User: The target is a Cupin type-2 domain-containing protein from Corynebacterium.

Target sequence: MSFHDVIAAAPAPVDGDGPAVQRLQTADGVNLIAMRFRAGQSLPDHRAAHPILVQCMEGRVRFSVGDRTETLTPGRVAHLPSMVPHRVDADEDSVFLLSMLT

Starting antibody Fv, with heavy (HC) and light (LC) chains each numbered sequentially: VH: QVQLQESGPGLVKPSETLSLTCTVSGGSIIGSSISWIRQPPGKGLEWIGYIEWIGDTSYNPSLKSRVTISVDTSKKQFSLKLSSVTAADTAVYYCARDMLTSLDDDNLIWGQGTMVTVSS VL: QSALTQPASVSGSPGQSITISCTGTSSDFANLEYVSWYQQHPGKAPKFMIYDDSKRPSGVSNRFSGSKSGNTASLTISGLQAEDEADYYCSSWNSNAGIAFGGGTKLTVL

This is the structural model for those sequences.
């Protein structure tokens, strides 16, 4: 069993276009990665080799797949199959959790 | 503008661990994956494994028991360790930014490669 | 034994078109996905020519085109030039097997 306080464990913010990134764990079936965005930072279009769950733990981000964009705030979860292109844009200072389903 | 450079010892003794580093310069690693590929002299390309920018790996099943790939995101460095080497592991070793995860096709690149010889 | 089979060699004259095939040899590669093609001149690192089955990276001539159907992918080079003489490799990705490379094809321009 592992336990993570994602907001407290998220790394300090960094300068630049993208977020600060911290791997919280690697475990059988799931890898957990926390990201801290300043407002205006983004993850440009990319894809992951595994299915993912994404959540905004604090703040507000836009999650885009093709022409569709969903606002993620606490309480919303998005699931994406492997190899589907996506991007993330932070509207506010935010903490983002990526769960990579391995 | 993005460049990859392999570094590490060119000569490794049998039974020891081959250790190489791939350094990314001139750009971000966000959304990228790096493959390690090798090519024995006069032979074709063999995929060793890849690592996504967030640290997740996939390995060639035939090498998986001997391979570890890792990333240091602050240094933009990717590492390959191949344990228990034999003469069959003699090859040019490449790192490459593959198109598996990155959608920035201006930066589809291979490193120049580094020759590693396994010999007593 | 490569998981993807390519002809050992192909040849053509300047100005002709040629096609290099890449065929999956296992159940993991019965339907090729995310096919890439690479050009390698002697003593040099490989270079991406095609990715995602048919897309060309920036800076790659439109004389190079890729296609795939089922377990077979093809690289077509039109308007052959002397500098096209090189080794060509295909690759494909599968969630079970990871990345596999073809055995390579030597292209000779006569």
């Amino acid at each position: 069993m592992s336990f993570h306080d994602v907001i407290a464990a998220a790394p300090a913010p960094v300068d630049g276009d993208g977020p600060a990134v911290q791997r919280l764990q690697t475990a059988d079936g799931v890898n957990l990665i926390a990201m801290r965005f300043r407002a205006g930072q983004s993850l440009p279009d990319h894809r992951a080799a595994h299915p993912i769950l994404v959540q905004c733990m604090e703040g507000r981000v836009r999650f885009s797949v093709g022409d569709r964009t969903e606002t993620l705030t606490p309480g919303r979860v998005a699931h994406l199959p492997s190899m589907v292109p996506h991007r993330v844009d932070a509207d506010e200072d935010s903490v983002f959790l990526l769960s990579m389903l391995t | 503008q993005v460049q990859l450079q392999e570094s590490g010892p060119g000569l490794v003794k049998p039974s020891e661990t081959l250790s190489l580093t791939c350094t990314v310069s001139g750009g971000s690693i966000i959304g990228s994956s790096i493959s390690w590929i090798r090519q024995p002299p006069g032979k074709g390309l063999e995929w060793i494994g890849y690592i996504e920018w967030i640290g997740d790996t996939s390995y060639n099943p035939s090498l998986k028991s001997r391979v570890t790939i890792s990333v240091d995101t602050s240094k933009k460095q990717f590492s390959l360790k191949l344990s228990s080497v034999t003469a069959a592991d003699t090859a040019v070793y490449y790192c490459a930014r593959d198109m598996l995860t990155s959608l920035d096709d201006d930066n589809l690149i291979w490193g120049q490669g580094t020759m590693v010889t396994v010999s007593s | 034994q490569s998981a993807l089979t390519q002809p050992a060699s192909v040849s053509g004259s300047p100005g002709q078109s040629i096609t290099i095939s890449c065929t999956g040899t296992s159940s993991d590669f019965a339907n090729l996905e995310y096919v890439s093609w690479y050009q390698q001149h002697p003593g040099k690192a490989p270079k991406f020519m095609i990715y995602d089955d048919s897309k060309r990276p920036s800076g790659v001539s439109n004389r190079f085109s890729g296609s795939k159907s089922g377990n077979t992918a093809s690289l077509t080079i039109s308007g052959l030039q002397a500098e096209d003489e090189a080794d060509y490799y295909c690759s494909s990705w599968n969630s079970n097997a990871g990345i596999a490379f073809g055995g390579g094809t030597k292209l000779t321009v006569l």

Reply: Every structure and binding outcome here is predicted, not measured.

User: HC T101, in CDR-H3, rests against target R47, and their backbones hydrogen-bond. Is the predicted effect of HC T101Q on affinity positive, negative, or null?

Reply: Null. Glutamine loses both contacts and only grazes target H46, so they appear dispensable here. The starting design remains the baseline.

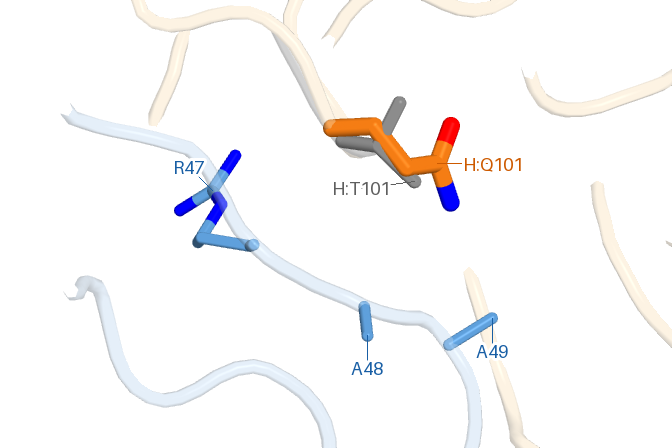
HC T101Q beside target R47, A48 and A49, with the old side chain gray, the new one orange and the target blue. Throughout, dashed lines are the polar contacts of just the one model drawn; the text follows the consensus of the predictions, so the two can differ.

User: HC Y50 touches target A49, HC E52 hydrogen-bonds to that residue's backbone, and LC D52 forms a salt bridge with target R47. With HC Y50L/E52V and LC D52G, is the modelled complex more or less stable?

Reply: Far less stable. None of the new residues keeps a steady contact. Losing the countercharge to target R47 is a plausible cause, though the substitutions cannot be separated.

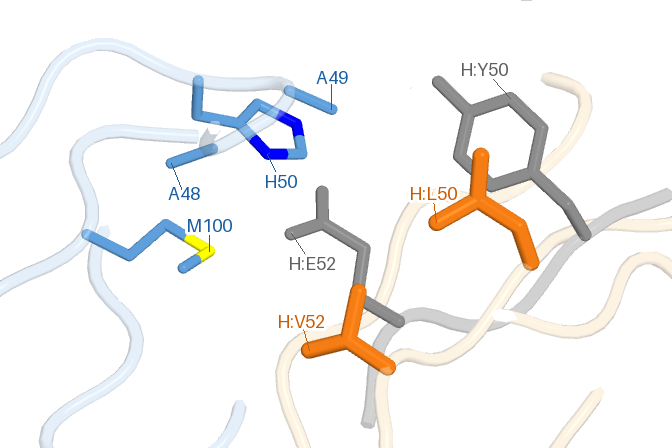
HC Y50L/E52V with target A48, A49, H50 and M100.

User: HC I54, in CDR-H2, packs against target I33 and M100. Up, down, or flat: predicted binding after HC I54Y?

Reply: Down. Tyrosine keeps both partners and adds target L98, while HC Y50 and E52 lose target A49. The rigid ring may be too bulky for this hydrophobic patch.

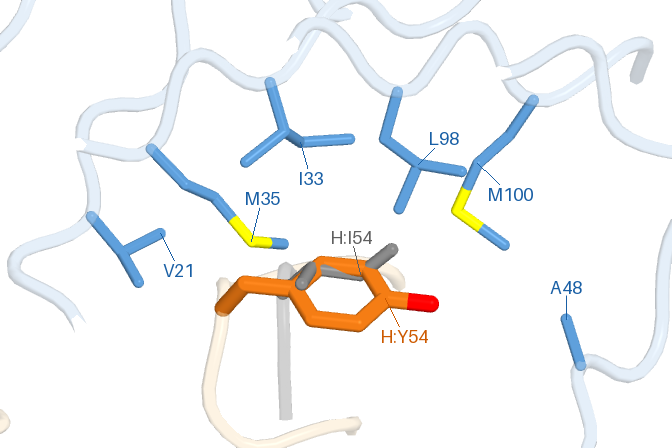
HC I54Y with target V21, I33, M35, L98 and M100.

User: HC D56 hydrogen-bonds to target N31 and touches target M100, while HC T101 holds target R47. True or false: HC D56S/T101A changes predicted binding very little.

Reply: True. Serine keeps only target M100 and alanine has no steady partner. New packing by HC M99 and L100, on target R47, A49 and M83, may compensate.

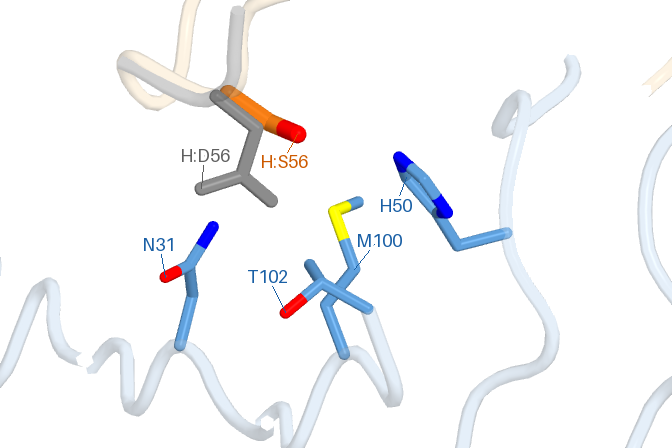
HC D56S with target N31, H50, M100 and T102.

User: The next candidate is HC D56Q/L103K with LC W93Y. HC D56 bonds to target N31, HC L103 lies along target D45, H46, R47 and P85, and LC W93 covers target A49 and M83. Is the predicted effect positive, negative, or null?

Reply: Null. Glutamine keeps the bond and reaches target H50, lysine only brushes target D45, and tyrosine retains target M83. The contacts don't explain why so much lost packing is tolerated.

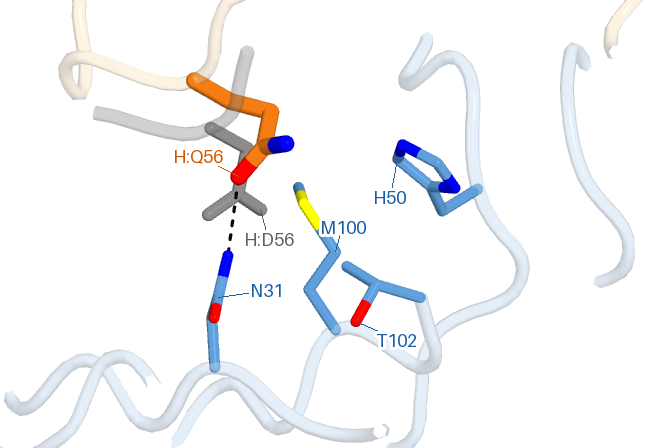
HC D56Q with target N31, H50, M100 and T102.

User: HC Y50D with LC D52Y replaces the ring on target A49 and the salt bridge to target R47. Is the modelled complex more or less stable?

Reply: Much less stable. The aspartate finds no partner. The tyrosine packs against target R47 but cannot balance its charge, and HC M99 and L100 lose their backbone bonds to that arginine. The salt bridge is again suspect, although HC Y50 also changes both times.

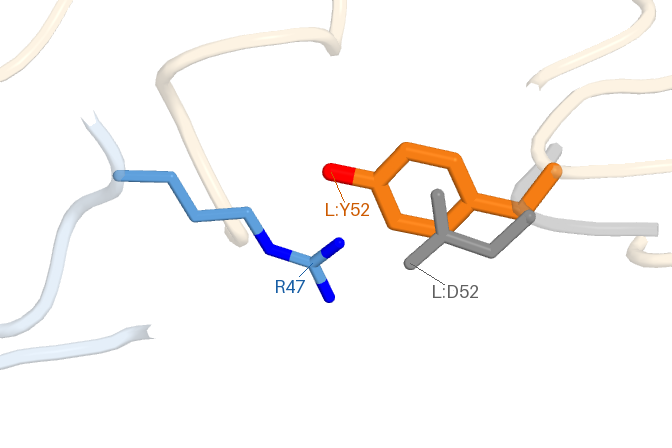
LC D52Y with target R47.

User: The backbone of HC G55 hydrogen-bonds to target R23. Up, down, or flat: predicted binding after HC G55K?

Reply: Down. The bond survives, but HC I30, Y50 and W53 each lose a contact. This loop may need glycine's backbone freedom, and a positive charge near arginine is unlikely to help.

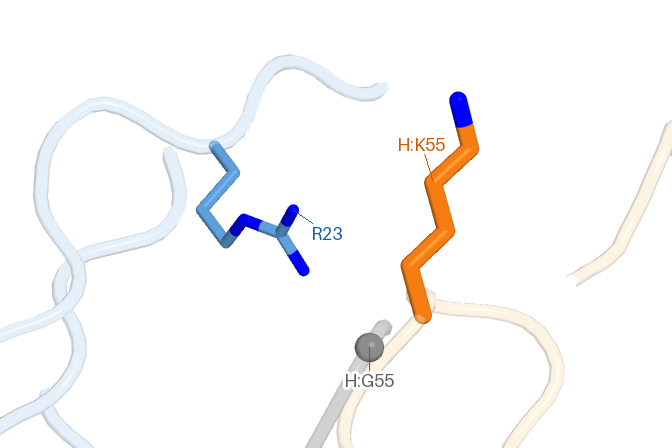
HC G55K with target R23.

User: Back to HC I54, on target I33 and M100. True or false: HC I54M changes predicted binding very little.

Reply: True. Methionine touches the same residues. Hydrophobic and flexible, it probably adapts where tyrosine's ring cannot.

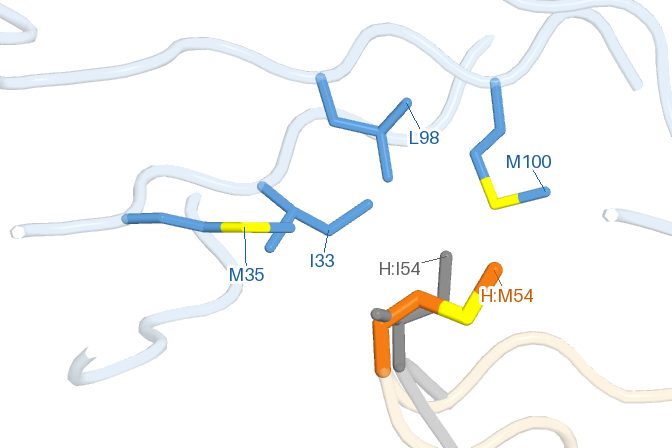
HC I54M with target I33, M35, L98 and M100.

User: HC G31, in CDR-H1, only grazes target H46. Is the predicted effect of HC G31A positive, negative, or null?

Reply: Positive, and this becomes the baseline. Alanine packs against target P44 and H46, its methyl probably filling a small gap. The gain comes despite HC I30 losing target L43, and HC Y50 and E52 losing target A49.

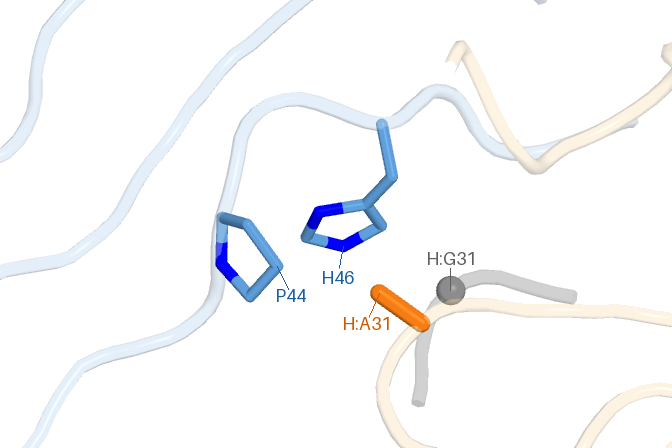
HC G31A with target P44 and H46.

User: HC A31 now sits on target P44 and H46, and HC G55 bonds to target R23. With HC A31F/G55Y, is the modelled complex more or less stable?

Reply: Less stable. Phenylalanine trades target P44 for M35 and L43, while tyrosine loses the backbone bond. Either ring could be crowding a site suited to a small residue.

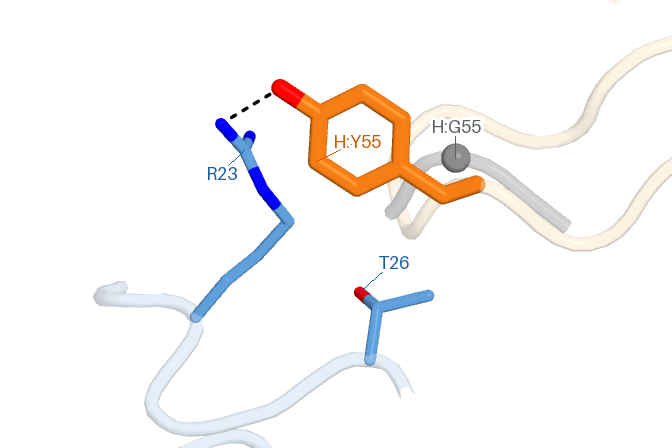
HC G55Y with target R23 and T26, the old binder laid onto the new pose.

User: HC E52 now just skims target A49 and M100. HC L100 bonds to target R47 through its backbone and touches target M83, and LC Y34 packs on both. Up, down, or flat: predicted binding after HC E52D/L100I with LC Y34F?

Reply: Up, so all three carry forward. Isoleucine and phenylalanine keep their predecessors' partners, aspartate skims target M100, and HC T101 shifts its packing from target R47 to H46. A snugger nonpolar fit around target M83 is possible, but the contacts reveal no clear cause.

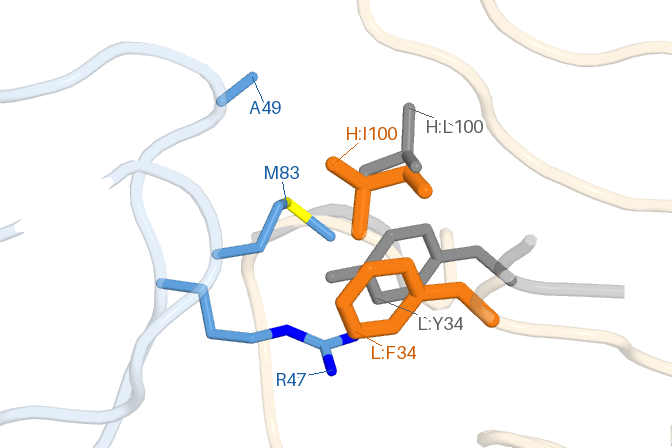
HC L100I and LC Y34F with target R47, A49 and M83.

User: In this baseline, HC W53 touches target L43 and H46. HC I54 touches target V21 and I33, with a backbone bond to target R23. True or false: HC W53F/I54T changes predicted binding very little.

Reply: False; predicted binding improves, and the pair joins the baseline. Phenylalanine adds target V21 and M35, while threonine sits on target I33 and M100. The smaller residues may settle better together against these hydrophobic strands.

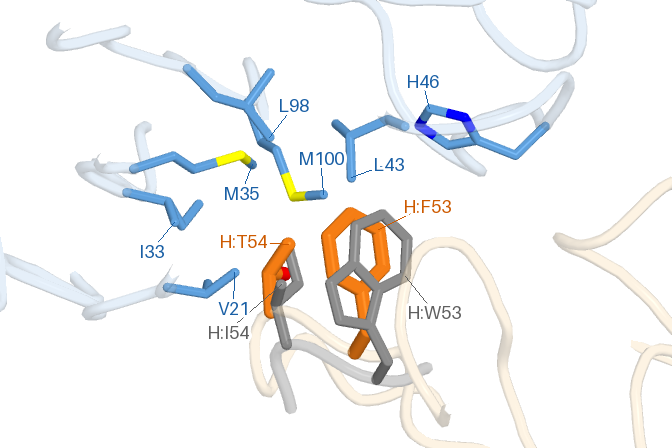
HC W53F/I54T with target V21, I33, M35, L43, H46, L98 and M100.

User: HC I100 has the backbone bond to target R47 and packs against target M83. Is the predicted effect of HC I100E positive, negative, or null?

Reply: Negative. Glutamate makes only glancing contact with either and forms no salt bridge. Despite the nearby arginine, this position seems to need a nonpolar side chain against the methionine.

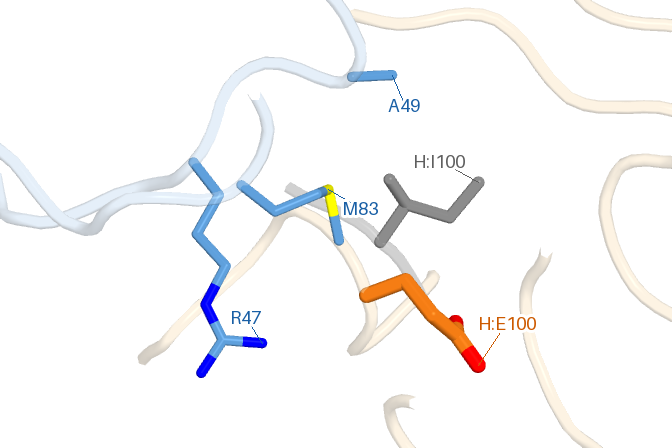
HC I100E with target R47, A49 and M83.

User: HC G55 bonds to target R23, HC D56 bonds to target N31 and H50, and LC F34 covers target R47 and M83. With HC G55N/D56H and LC F34K, is the modelled complex more or less stable?

Reply: Less stable. Asparagine and histidine keep those bonds, but lysine puts a positive charge beside target R47, and HC I100 loses target M83. Repulsion is a likely contributor, as is the loss of glycine.

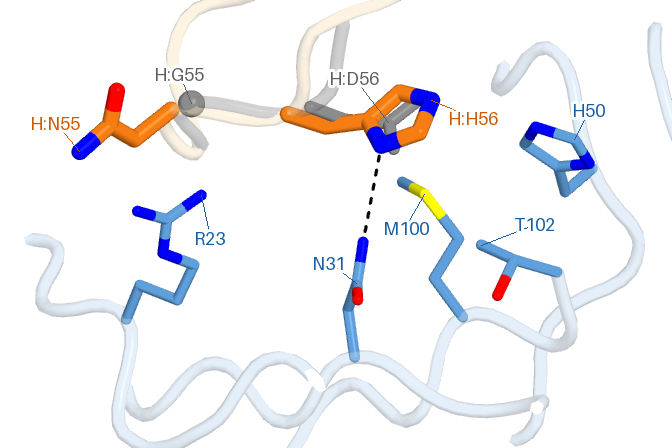
HC G55N/D56H with target R23, N31, H50, M100 and T102.

User: HC I34, in CDR-H1, has no steady target contact. Up, down, or flat: predicted binding after HC I34W?

Reply: Flat. Tryptophan makes none either, so the position probably lies outside the interface.

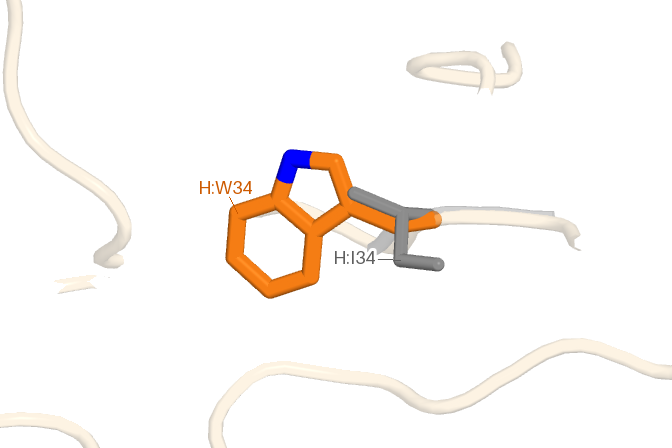
HC I34W, with no target residue close enough to draw.

User: HC F53 spans target V21, M35, L43 and H46. HC L103 lies along target D45, H46, R47 and P85, and LC F34 covers target R47 and M83. True or false: HC F53I/L103H with LC F34Y changes predicted binding very little.

Reply: False; predicted binding deteriorates sharply. Isoleucine loses target V21 and M35, histidine loses target D45 and R47, and tyrosine keeps both partners. Since an earlier candidate tolerates lysine at HC 103, the missing ring at HC 53 is a reasonable but unproven suspect.

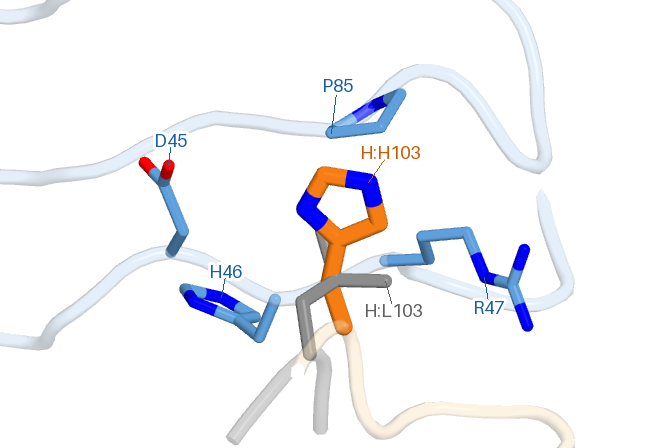
HC L103H with target D45, H46, R47 and P85.

User: HC A31 touches target P44 and H46, HC T101 touches target H46 and bonds to R47, and LC F34 covers target R47 and M83. Is the predicted effect of HC A31G/T101G with LC F34Y positive, negative, or null?

Reply: Negative. Both glycines barely reach the target, while tyrosine keeps its contacts. Removing the helpful methyl at HC 31 probably contributes, and glycine at HC 101 may loosen CDR-H3.

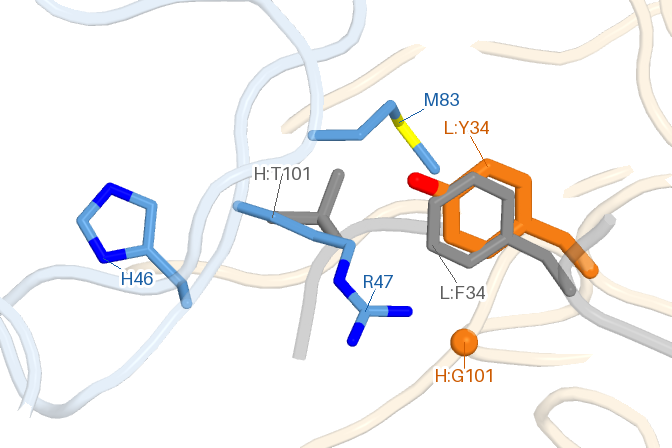
HC T101G and LC F34Y with target H46, R47 and M83.

User: HC F53 packs on target V21, M35, L43 and H46. With HC F53Y, is the modelled complex more or less stable?

Reply: About equally stable. Tyrosine loses target H46 but keeps the hydrophobic partners, suggesting that the ring matters more than the hydroxyl. The baseline stands.

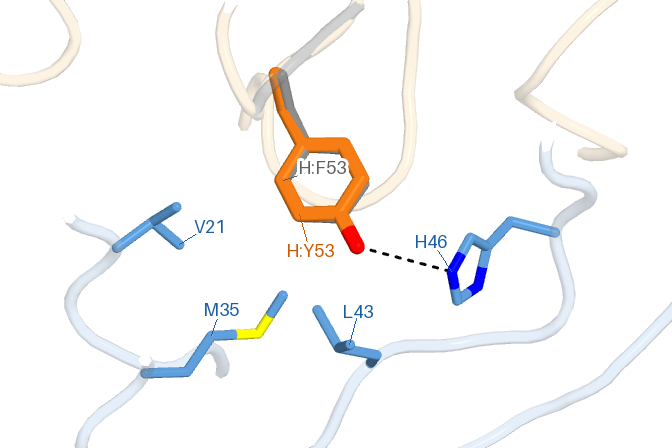
HC F53Y with target V21, M35, L43 and H46.

User: Which design is best overall?

Reply: The one carrying HC G31A/E52D/W53F/I54T/L100I and LC Y34F. It is predicted to bind far better than the start, with a confidently modelled interface.

Final sequence: VH: QVQLQESGPGLVKPSETLSLTCTVSGGSIIASSISWIRQPPGKGLEWIGYIDFTGDTSYNPSLKSRVTISVDTSKKQFSLKLSSVTAADTAVYYCARDMITSLDDDNLIWGQGTMVTVSS VL: QSALTQPASVSGSPGQSITISCTGTSSDFANLEFVSWYQQHPGKAPKFMIYDDSKRPSGVSNRFSGSKSGNTASLTISGLQAEDEADYYCSSWNSNAGIAFGGGTKLTVL

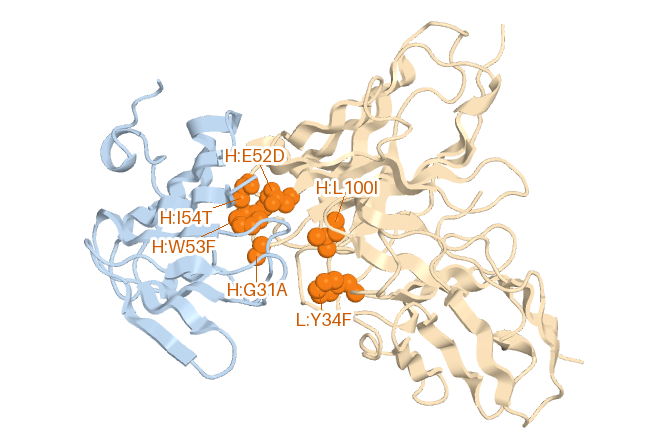
The whole final complex, target pale blue and binder pale orange, with side chains that differ from the start as orange spheres.

User: What does this target want from a binder?

Reply: On the target's strands, the predictions favor phenylalanine or tyrosine at HC 53 against target V21, M35 and L43, and a modest, nonaromatic residue at HC 54 against target I33 and M100. They favor glycine at HC 55, bonding to target R23, and alanine at HC 31, against target P44 and H46.

Around target R47 and M83, they favor an acid at LC 52, a branched hydrophobic residue at HC 100 and an aromatic at LC 34. HC 56 and 101 appear more forgiving.

They disfavor a ring at HC 54, side chains at HC 55, glutamate at HC 100 and, on evidence from combined substitutions only, lysine beside target R47 or replacing LC D52 together with HC Y50.